Reading a nanobody interface on ribosomal protein bS20

The target is small ribosomal subunit protein bS20 from Anaplasma marginale: MPNHSSAKKMVRVIKERTFSNRVRKSRVRNSVKKFLAVLESKGHLEDAVTAFRAAESNIHKCVNKGVMHRNTAARKVKSLAAKLKAFDLSLQGTST

The starting binder is a nanobody (VHH) of 112 residues: EVQLVESGGGLVQAGGSLRLSCVASGISSFLGLMAWYRQPPGNERDWVATIFSKVPLYADSVKGRFTVSRDNAKNTLYLQMNSLEPEDTATYYCWDSFSGIWGQGTLVTVSS

Modelled complex:
Amino acid sequence: MPNHSSAKKMVRVIKERTFSNRVRKSRVRNSVKKFLAVLESKGHLEDAVTAFRAAESNIHKCVNKGVMHRNTAARKVKSLAAKLKAFDLSLQGTST
Amino acid sequence: EVQLVESGGGLVQAGGSLRLSCVASGISSFLGLMAWYRQPPGNERDWVATIFSKVPLYADSVKGRFTVSRDNAKNTLYLQMNSLEPEDTATYYCWDSFSGIWGQGTLVTVSS
């Protein structure tokens, strides 16, 4: 029996909800990947913040729809925010 | 421990302005990724604006009317709201992405 906070509800729901939840999880993965790619390409800080915001939005939607527990989401957002902070600090150490 | 306290809400006529403040405490350095959200009566909490470092982002519905800013020396996040509309009526919340902490909210009511 699944035991993450929304698992029983998701298991009992119609197959369409299972498909929609996969889409939401995929959007999180894709937006996180895009954010990390912006960091690797050493793009502008604004692009990095924009990509972070997109990932955060998808994570919040997963929580709202019961796809992700809020504690898991908080840890994921904190991890992404830490990467954004490290990126900003690395830019401050570079003279243009 | 992080605490966020919003203030500056109130009743204002359409077309008016308000400035909201969010004071962060329990952080020795206010370097977080901060945002404003709002929850209209009977609705979900909606994103309004985000700021990191000196980079602001805005929801389309508030661009050009709202300005988010931060004073790191005072550990304070601001939201300047101009040209207020009745649709801006909501409880406004401060959010810190690093701690996962919300403030208690401040009510803004815009009358026609």

The site lies on the target's helices, where hydrophobic L45, V49, F52, A81 and L84 sit among charged residues such as R53, E56, K85 and D88. The nanobody meets it with all three binding loops (CDR1, CDR2 and CDR3) and part of its framework. Numbering runs sequentially along each chain, and both chains have an F52 and a T50.

Every structure and effect on binding here is a computed estimate, presumably reasonable but never measured. Each round mutates the best binder so far, called the baseline.

1. Would F30->S, L33->H, K54->T and S97->P make the complex more or less stable? In CDR1, L33 rests against target F52 and L84, and in CDR3, S97 hydrogen-bonds to target E56. Binder F30 and K54 make no lasting contact. The prediction is less stable, so the baseline stays. H33 loses target L84, P97 only grazes the surface, and binder positions 95 and 97 both lose their bonds to target E56. Histidine may be too polar for its hydrophobic neighbours, though its effect is not isolated.

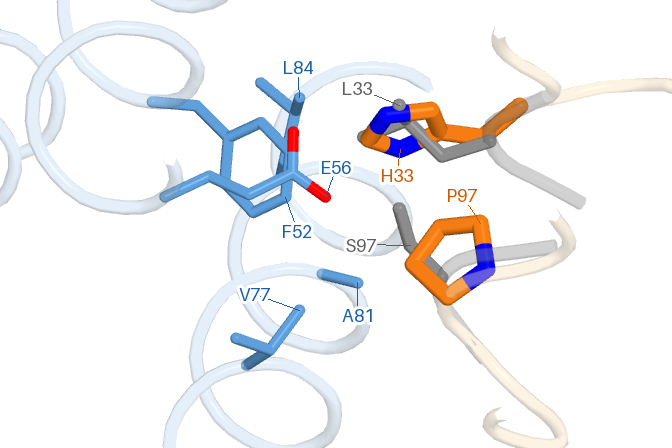
S97->P and L33->H near target F52, E56 and L84, with old side chains gray, new ones orange and target residues blue. These views use one predicted model apiece and draw its polar contacts as dashes; the text goes by what most predictions agree on, which may be fewer bonds.

2. Are F52->W, S53->L, S97->Q and F98->L a gain or a loss for binding? Binder F52 in CDR2 nestles among target L45, V49, L84, K85 and D88, while S53 brushes target L45 and D88. S97 bonds to target E56, and F98 lies against target A81 and K85. They are a large predicted loss. No reliable binding arrangement emerges, so there are no new contacts to read. Tryptophan may be too large for the space phenylalanine fills.

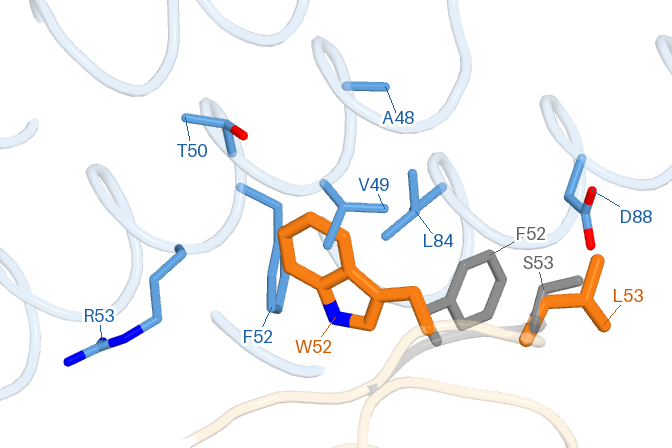
F52->W and S53->L laid onto the earlier pose, near target V49, L84 and D88.

3. Do S28->T, F30->N, S97->P and F98->L help or harm binding? S28 and F30 have no steady partner, S97 bonds to target E56, and F98 touches target A81 and K85. They are predicted to help, and all four enter the baseline. T28 stays free, N30 hydrogen-bonds to target K85, P97 meets target F52, and L98 covers target A81 and A82. Framework E44 also reaches target N64. Nonpolar packing may repay the lost bond to E56, but no single mutation can take the credit.

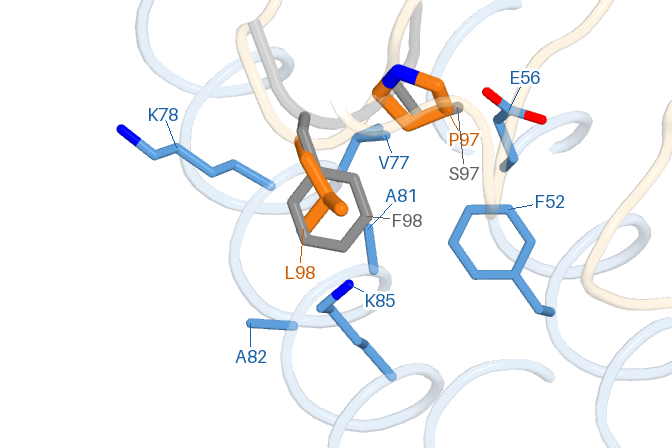
S97->P and F98->L near target F52, E56, A81 and A82.

4. Is a variant with F52->M, S53->N, L57->P and P97->F predicted to bind better or less well than the baseline? Binder F52 occupies the patch around target L45 and L84, with S53 at its edge. L57 leans on target V49 and R53, and P97 on target F52. It is expected to bind far less well, and cannot be placed with confidence. Losing the aromatic ring at 52 or constraining the backbone at 57 could each unsettle CDR2.

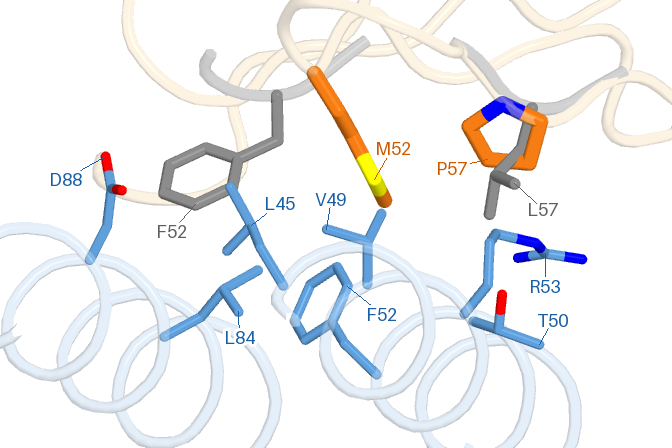
F52->M and L57->P laid onto the earlier pose, near target L45, V49 and R53.

5. How do N30->E, F52->V and P97->K affect recognition of the target? N30 bonds to target K85, binder F52 spans target L45, V49 and L84, and P97 touches target F52. Predicted recognition suffers badly, with no dependable placement. Valine is plausibly too short to span the patch, although either new charge may contribute.

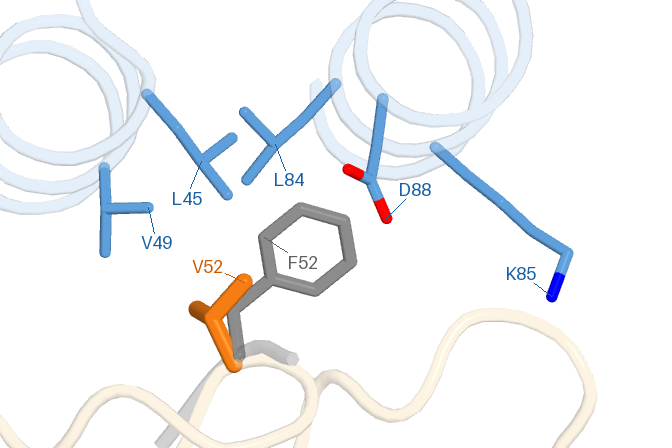
F52->V laid onto the earlier pose, near target L45, V49 and L84.

6. If W95->N replaces the CDR3 tryptophan that hydrogen-bonds to target E56, is the complex more or less stable? It is computed to be more stable, and N95 joins the baseline. The asparagine only skims target E56, so the contacts do not explain the gain. Perhaps a bulky ring beside this charged part of the target costs more than its bond returns.

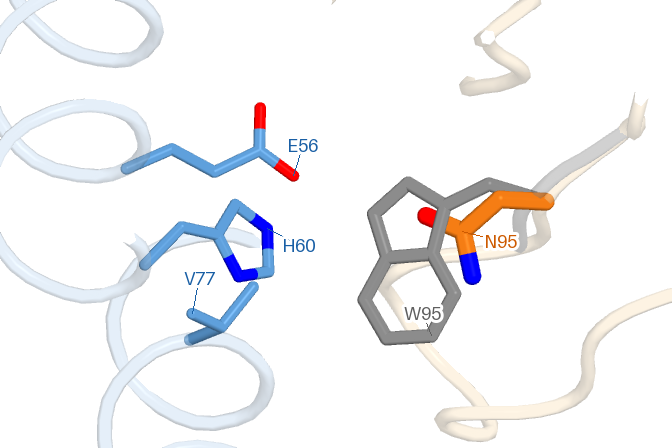
W95->N near target E56, H60 and V77.

7. Is L98->F, which restores the original ring where leucine touches target A81 and A82, a gain or a loss? Neither one: predicted binding is about the same, and the baseline keeps L98. F98 holds both alanines and adds target K78, while binder E44 loses target N64. Alanines offer a low, nonpolar surface that either side chain seems able to cover.

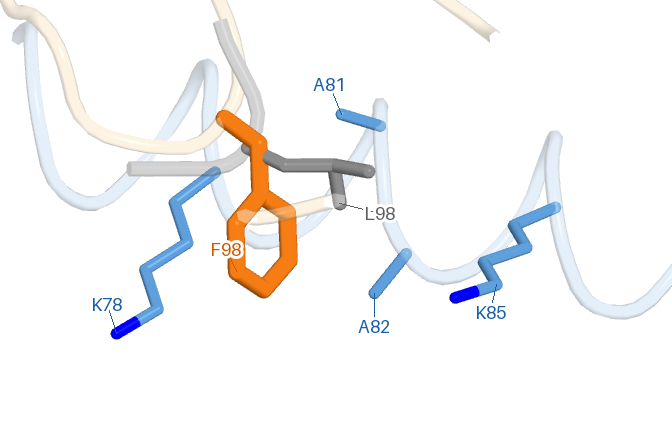
L98->F near target K78, A81, A82 and K85.

8. Do L33->V, F52->Y, L57->I and P97->E help or harm? L33 touches target F52, A81 and L84, and binder F52 sits in its patch, which includes target V49. L57 lies along target V49, T50 and R53, and P97 now just grazes the area around target E56. They harm predicted binding greatly. Y52 gains a hydrogen bond to target D88 but loses V49, while V33 loses target A81 and I57 loses target T50. E97 meets target F52 and V77 but brings its negative charge near E56. Thinner packing and repulsion probably outweigh the new bond.

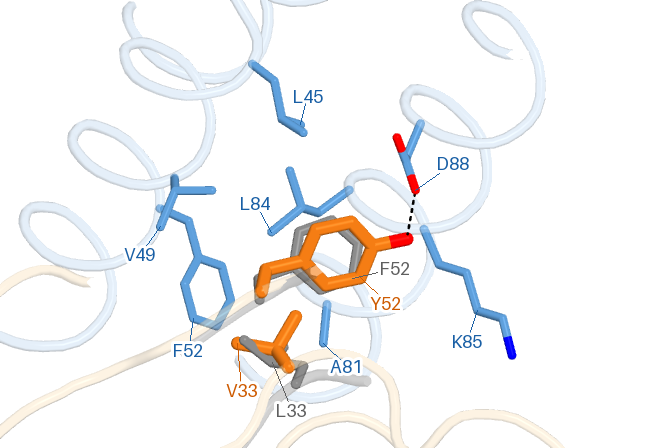
F52->Y and L33->V near target V49, F52, A81 and D88.

9. With F52->N, V55->G, N95->L and P97->A, is the nanobody expected to bind better or less well? Binder F52 and V55 share target L45 and V49, V55 also meets target E46, and N95 and P97 lightly touch target E56. Far less well, by the prediction, and no trustworthy complex forms. Asparagine and glycine would strip much of the nonpolar surface from CDR2, which is a likely cause.

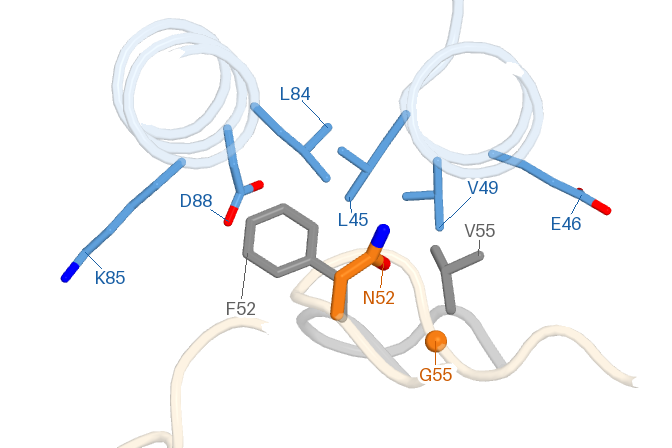
F52->N and V55->G laid onto the earlier pose, near target L45, E46 and V49.

10. What happens to recognition with F52->W, P97->L and L98->I? Binder F52 lies among target L45, V49 and L84, P97 brushes target F52 and its surroundings, and L98 covers target A81 and A82. Modelled recognition falls sharply, and the binder finds no convincing position. Since all three replacements are hydrophobic, shape appears to matter too. Tryptophan at 52 is again a suspect, but again not the only one.

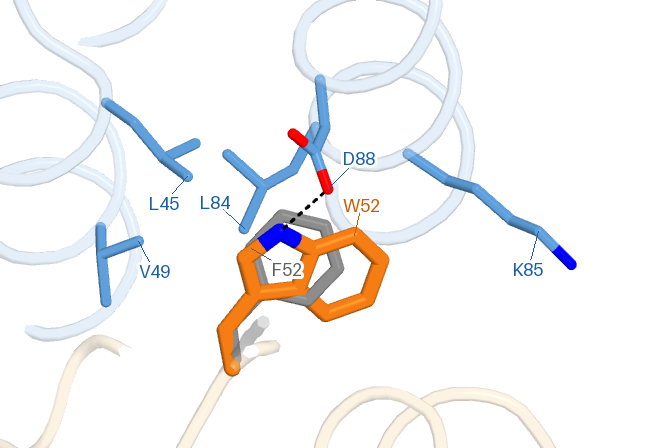
F52->W near target L45, V49, L84, K85 and D88.

11. Would L57->S, at the CDR2 leucine lying along target V49, T50 and R53, leave the complex more or less stable? It is predicted to be much less stable. Serine keeps only a faint touch on target R53. This lone mutation shows that the position matters, probably because leucine is long enough to cover both the valine and the nonpolar stem of the arginine.

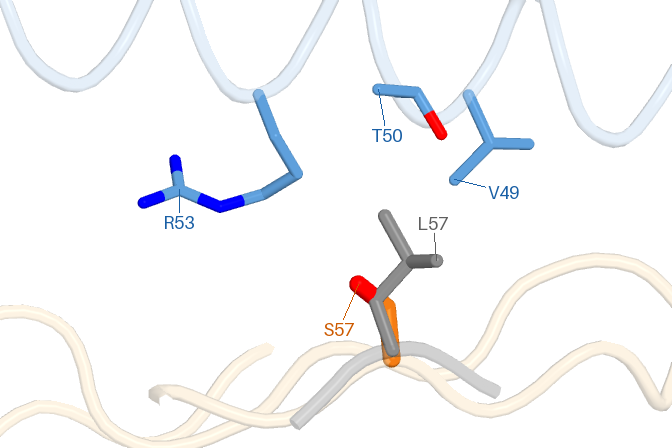
L57->S near target V49, T50 and R53.

12. Do L33->M, L57->F and P97->I add up to a gain or a loss? L33 contacts target F52, A81 and L84, L57 contacts target V49, T50 and R53, and P97 skims target F52. The result is a heavy loss in predicted binding. I97 settles against target F52, but M33 loses target A81, and F57 trades target T50 and R53 for E46. Framework Y37 also loses target H60, and V55 loses target L45. The larger side chains may prop the surfaces apart.

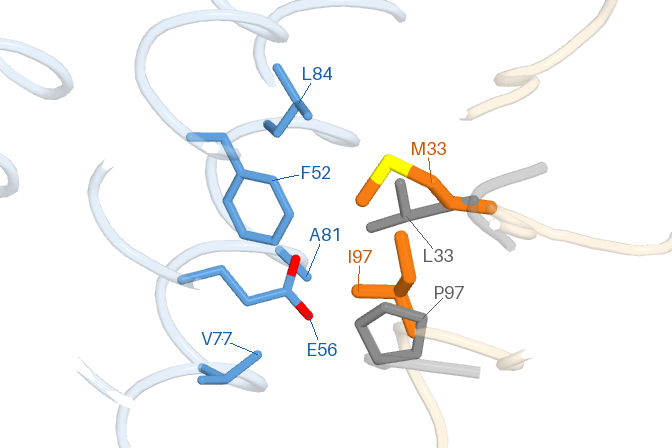
L33->M and P97->I near target F52, E56, A81 and L84.

13. Is binding helped or harmed by F52->G, V55->I, L57->F and L98->F? The three CDR2 residues all touch target V49, with F52 reaching across to target L84, while L98 covers target A81 and A82. Predicted binding is severely harmed, and the binder shifts. G52 scarcely reaches target D88, I55 loses steady contact, F57 moves onto target L45, E46 and V49, and F98 adds target K78. Binder L33 leaves target F52 and A81. New contacts, including a backbone bond from S53 to target D88, apparently cannot replace the original CDR2 packing.

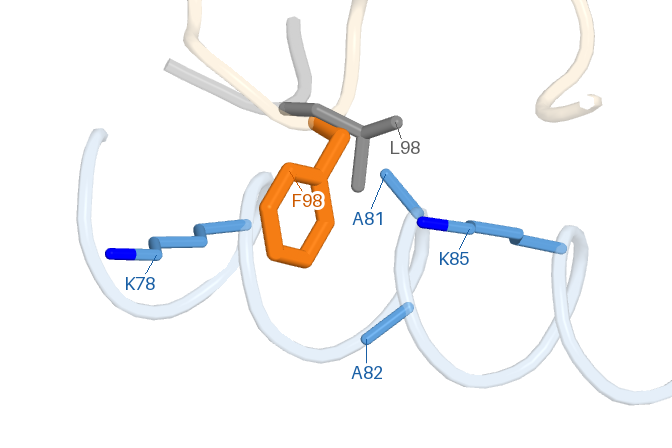
L98->F near target K78, A81, A82 and K85.

14. Is the F52->D variant, which changes only the ring among target L45, V49, L84, K85 and D88, computed to bind better or less well? It is predicted to bind far less well, with no credible placement. This time position 52 alone is responsible. Aspartate would put a charge against hydrophobic side chains and near the like-charged target D88, and both are probably costly.

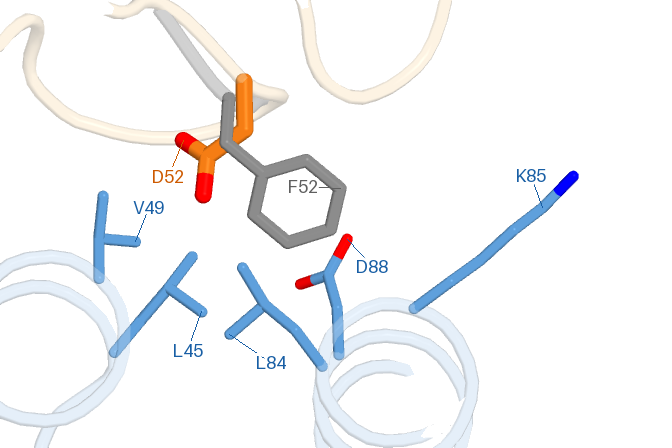
F52->D laid onto the earlier pose, near target L45, L84 and D88.

15. How does recognition respond to N30->S, L33->H, L98->F and S99->R? In this baseline N30 and S99 have no steady partners, L33 touches target F52, A81 and L84, and L98 touches target A81 and A82. Computed recognition suffers greatly. S30 stays free and F98 adds target K85, but H33 keeps only target F52, and R99 puts a positive charge near target K85. Binder Y37 also loses its bond to target R53 and its packing against H60. Reduced packing and repulsion are plausible causes.

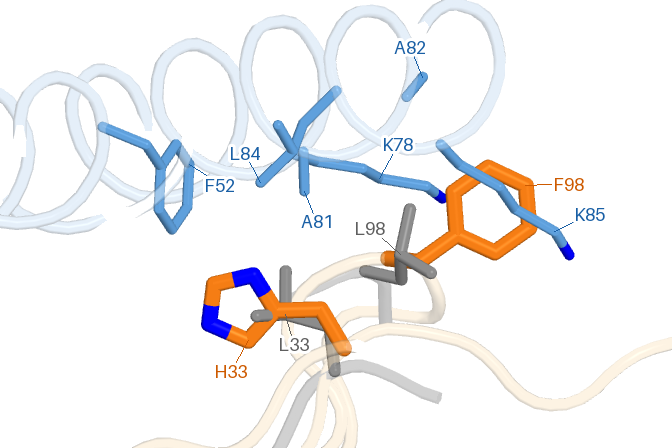
L98->F and L33->H near target F52, A81, L84 and K85.

16. Would L31->I, G32->D and P56->I, at positions with no steady target contact in the baseline, make the complex more or less stable? The prediction is more stable, and all three are carried forward. I31 and I56 still have no lasting partner, and D32 sits near target D88, where repulsion would be expected. The contacts do not explain this result, though a change in loop shape or flexibility is possible.

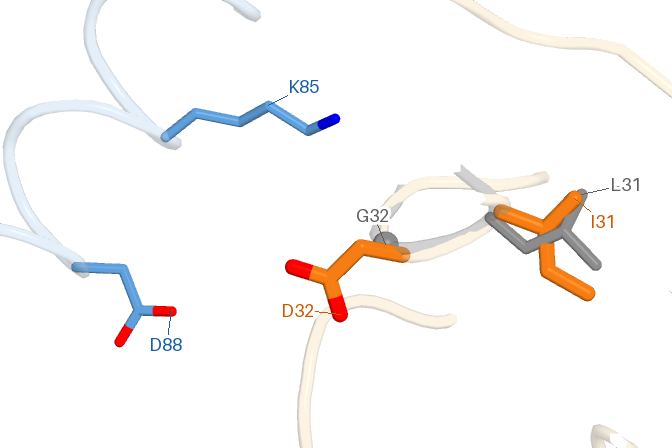
G32->D and L31->I near target K85 and D88.

17. Is L98->W a gain or a loss, given that leucine now touches target A81, A82 and K85? It is a predicted loss, so L98 stays. W98 keeps those partners and adds target K78. Binder L33 and Y37 gain packing too, but hydrogen bonds vanish from Y37 to target R53 and H60, and from binder E44 to target N64. The large ring may nudge the framework away from its polar partners.

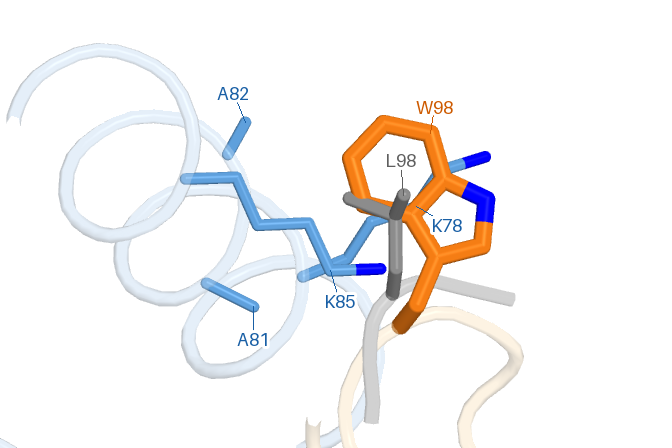
L98->W near target K78, A81, A82 and K85.

The best design comes from round 16 and carries S28->T, F30->N, L31->I, G32->D, P56->I, W95->N, S97->P and F98->L. It is predicted to bind far better than the start, with a confidently modelled interface.

Its sequence is: EVQLVESGGGLVQAGGSLRLSCVASGITSNIDLMAWYRQPPGNERDWVATIFSKVILYADSVKGRFTVSRDNAKNTLYLQMNSLEPEDTATYYCNDPLSGIWGQGTLVTVSS

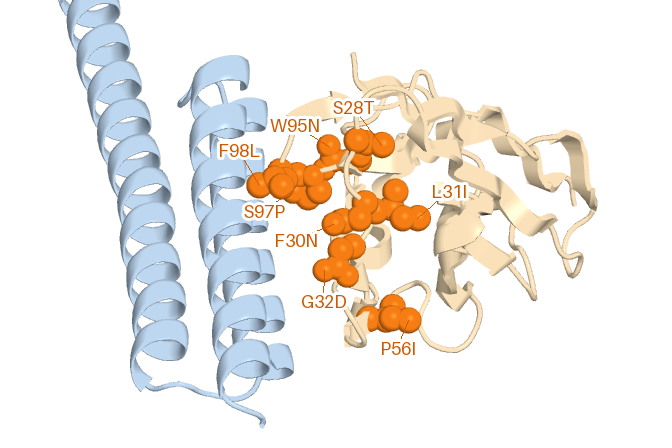
The whole final complex, with the target pale blue, the binder pale orange and side chains that differ from the start as orange spheres.

For this target, the predictions favor a closely fitted hydrophobic centre. In CDR2, that means phenylalanine at 52 among target L45, V49 and L84, valine at 55 beside it, and leucine at 57 along target V49, T50 and R53. Single mutations support the importance of 52 and 57, and every variant that replaces binder F52 fares far worse. Leucine also appears to suit binder position 33, against target F52, A81 and L84, though the evidence at 33 and 55 comes only from combined mutations.

In CDR3, the predictions favor asparagine over tryptophan at 95, and leucine or phenylalanine at 98 over target A81 and A82. Proline at 97 fits against target F52, but its own contribution is untested. Around this centre, framework Y37 hydrogen-bonds to target R53, E56 and H60, binder E44 bonds to target N64, and binder W47 and T50 rest against target R53.

The predictions argue against small polar residues in the hydrophobic centre, and against extra bulk that adds contacts at the expense of framework hydrogen bonds. Like charges near target E56 or K85 appear only in much poorer variants, although binder D32 near target D88 shows that such a pairing can be tolerated elsewhere.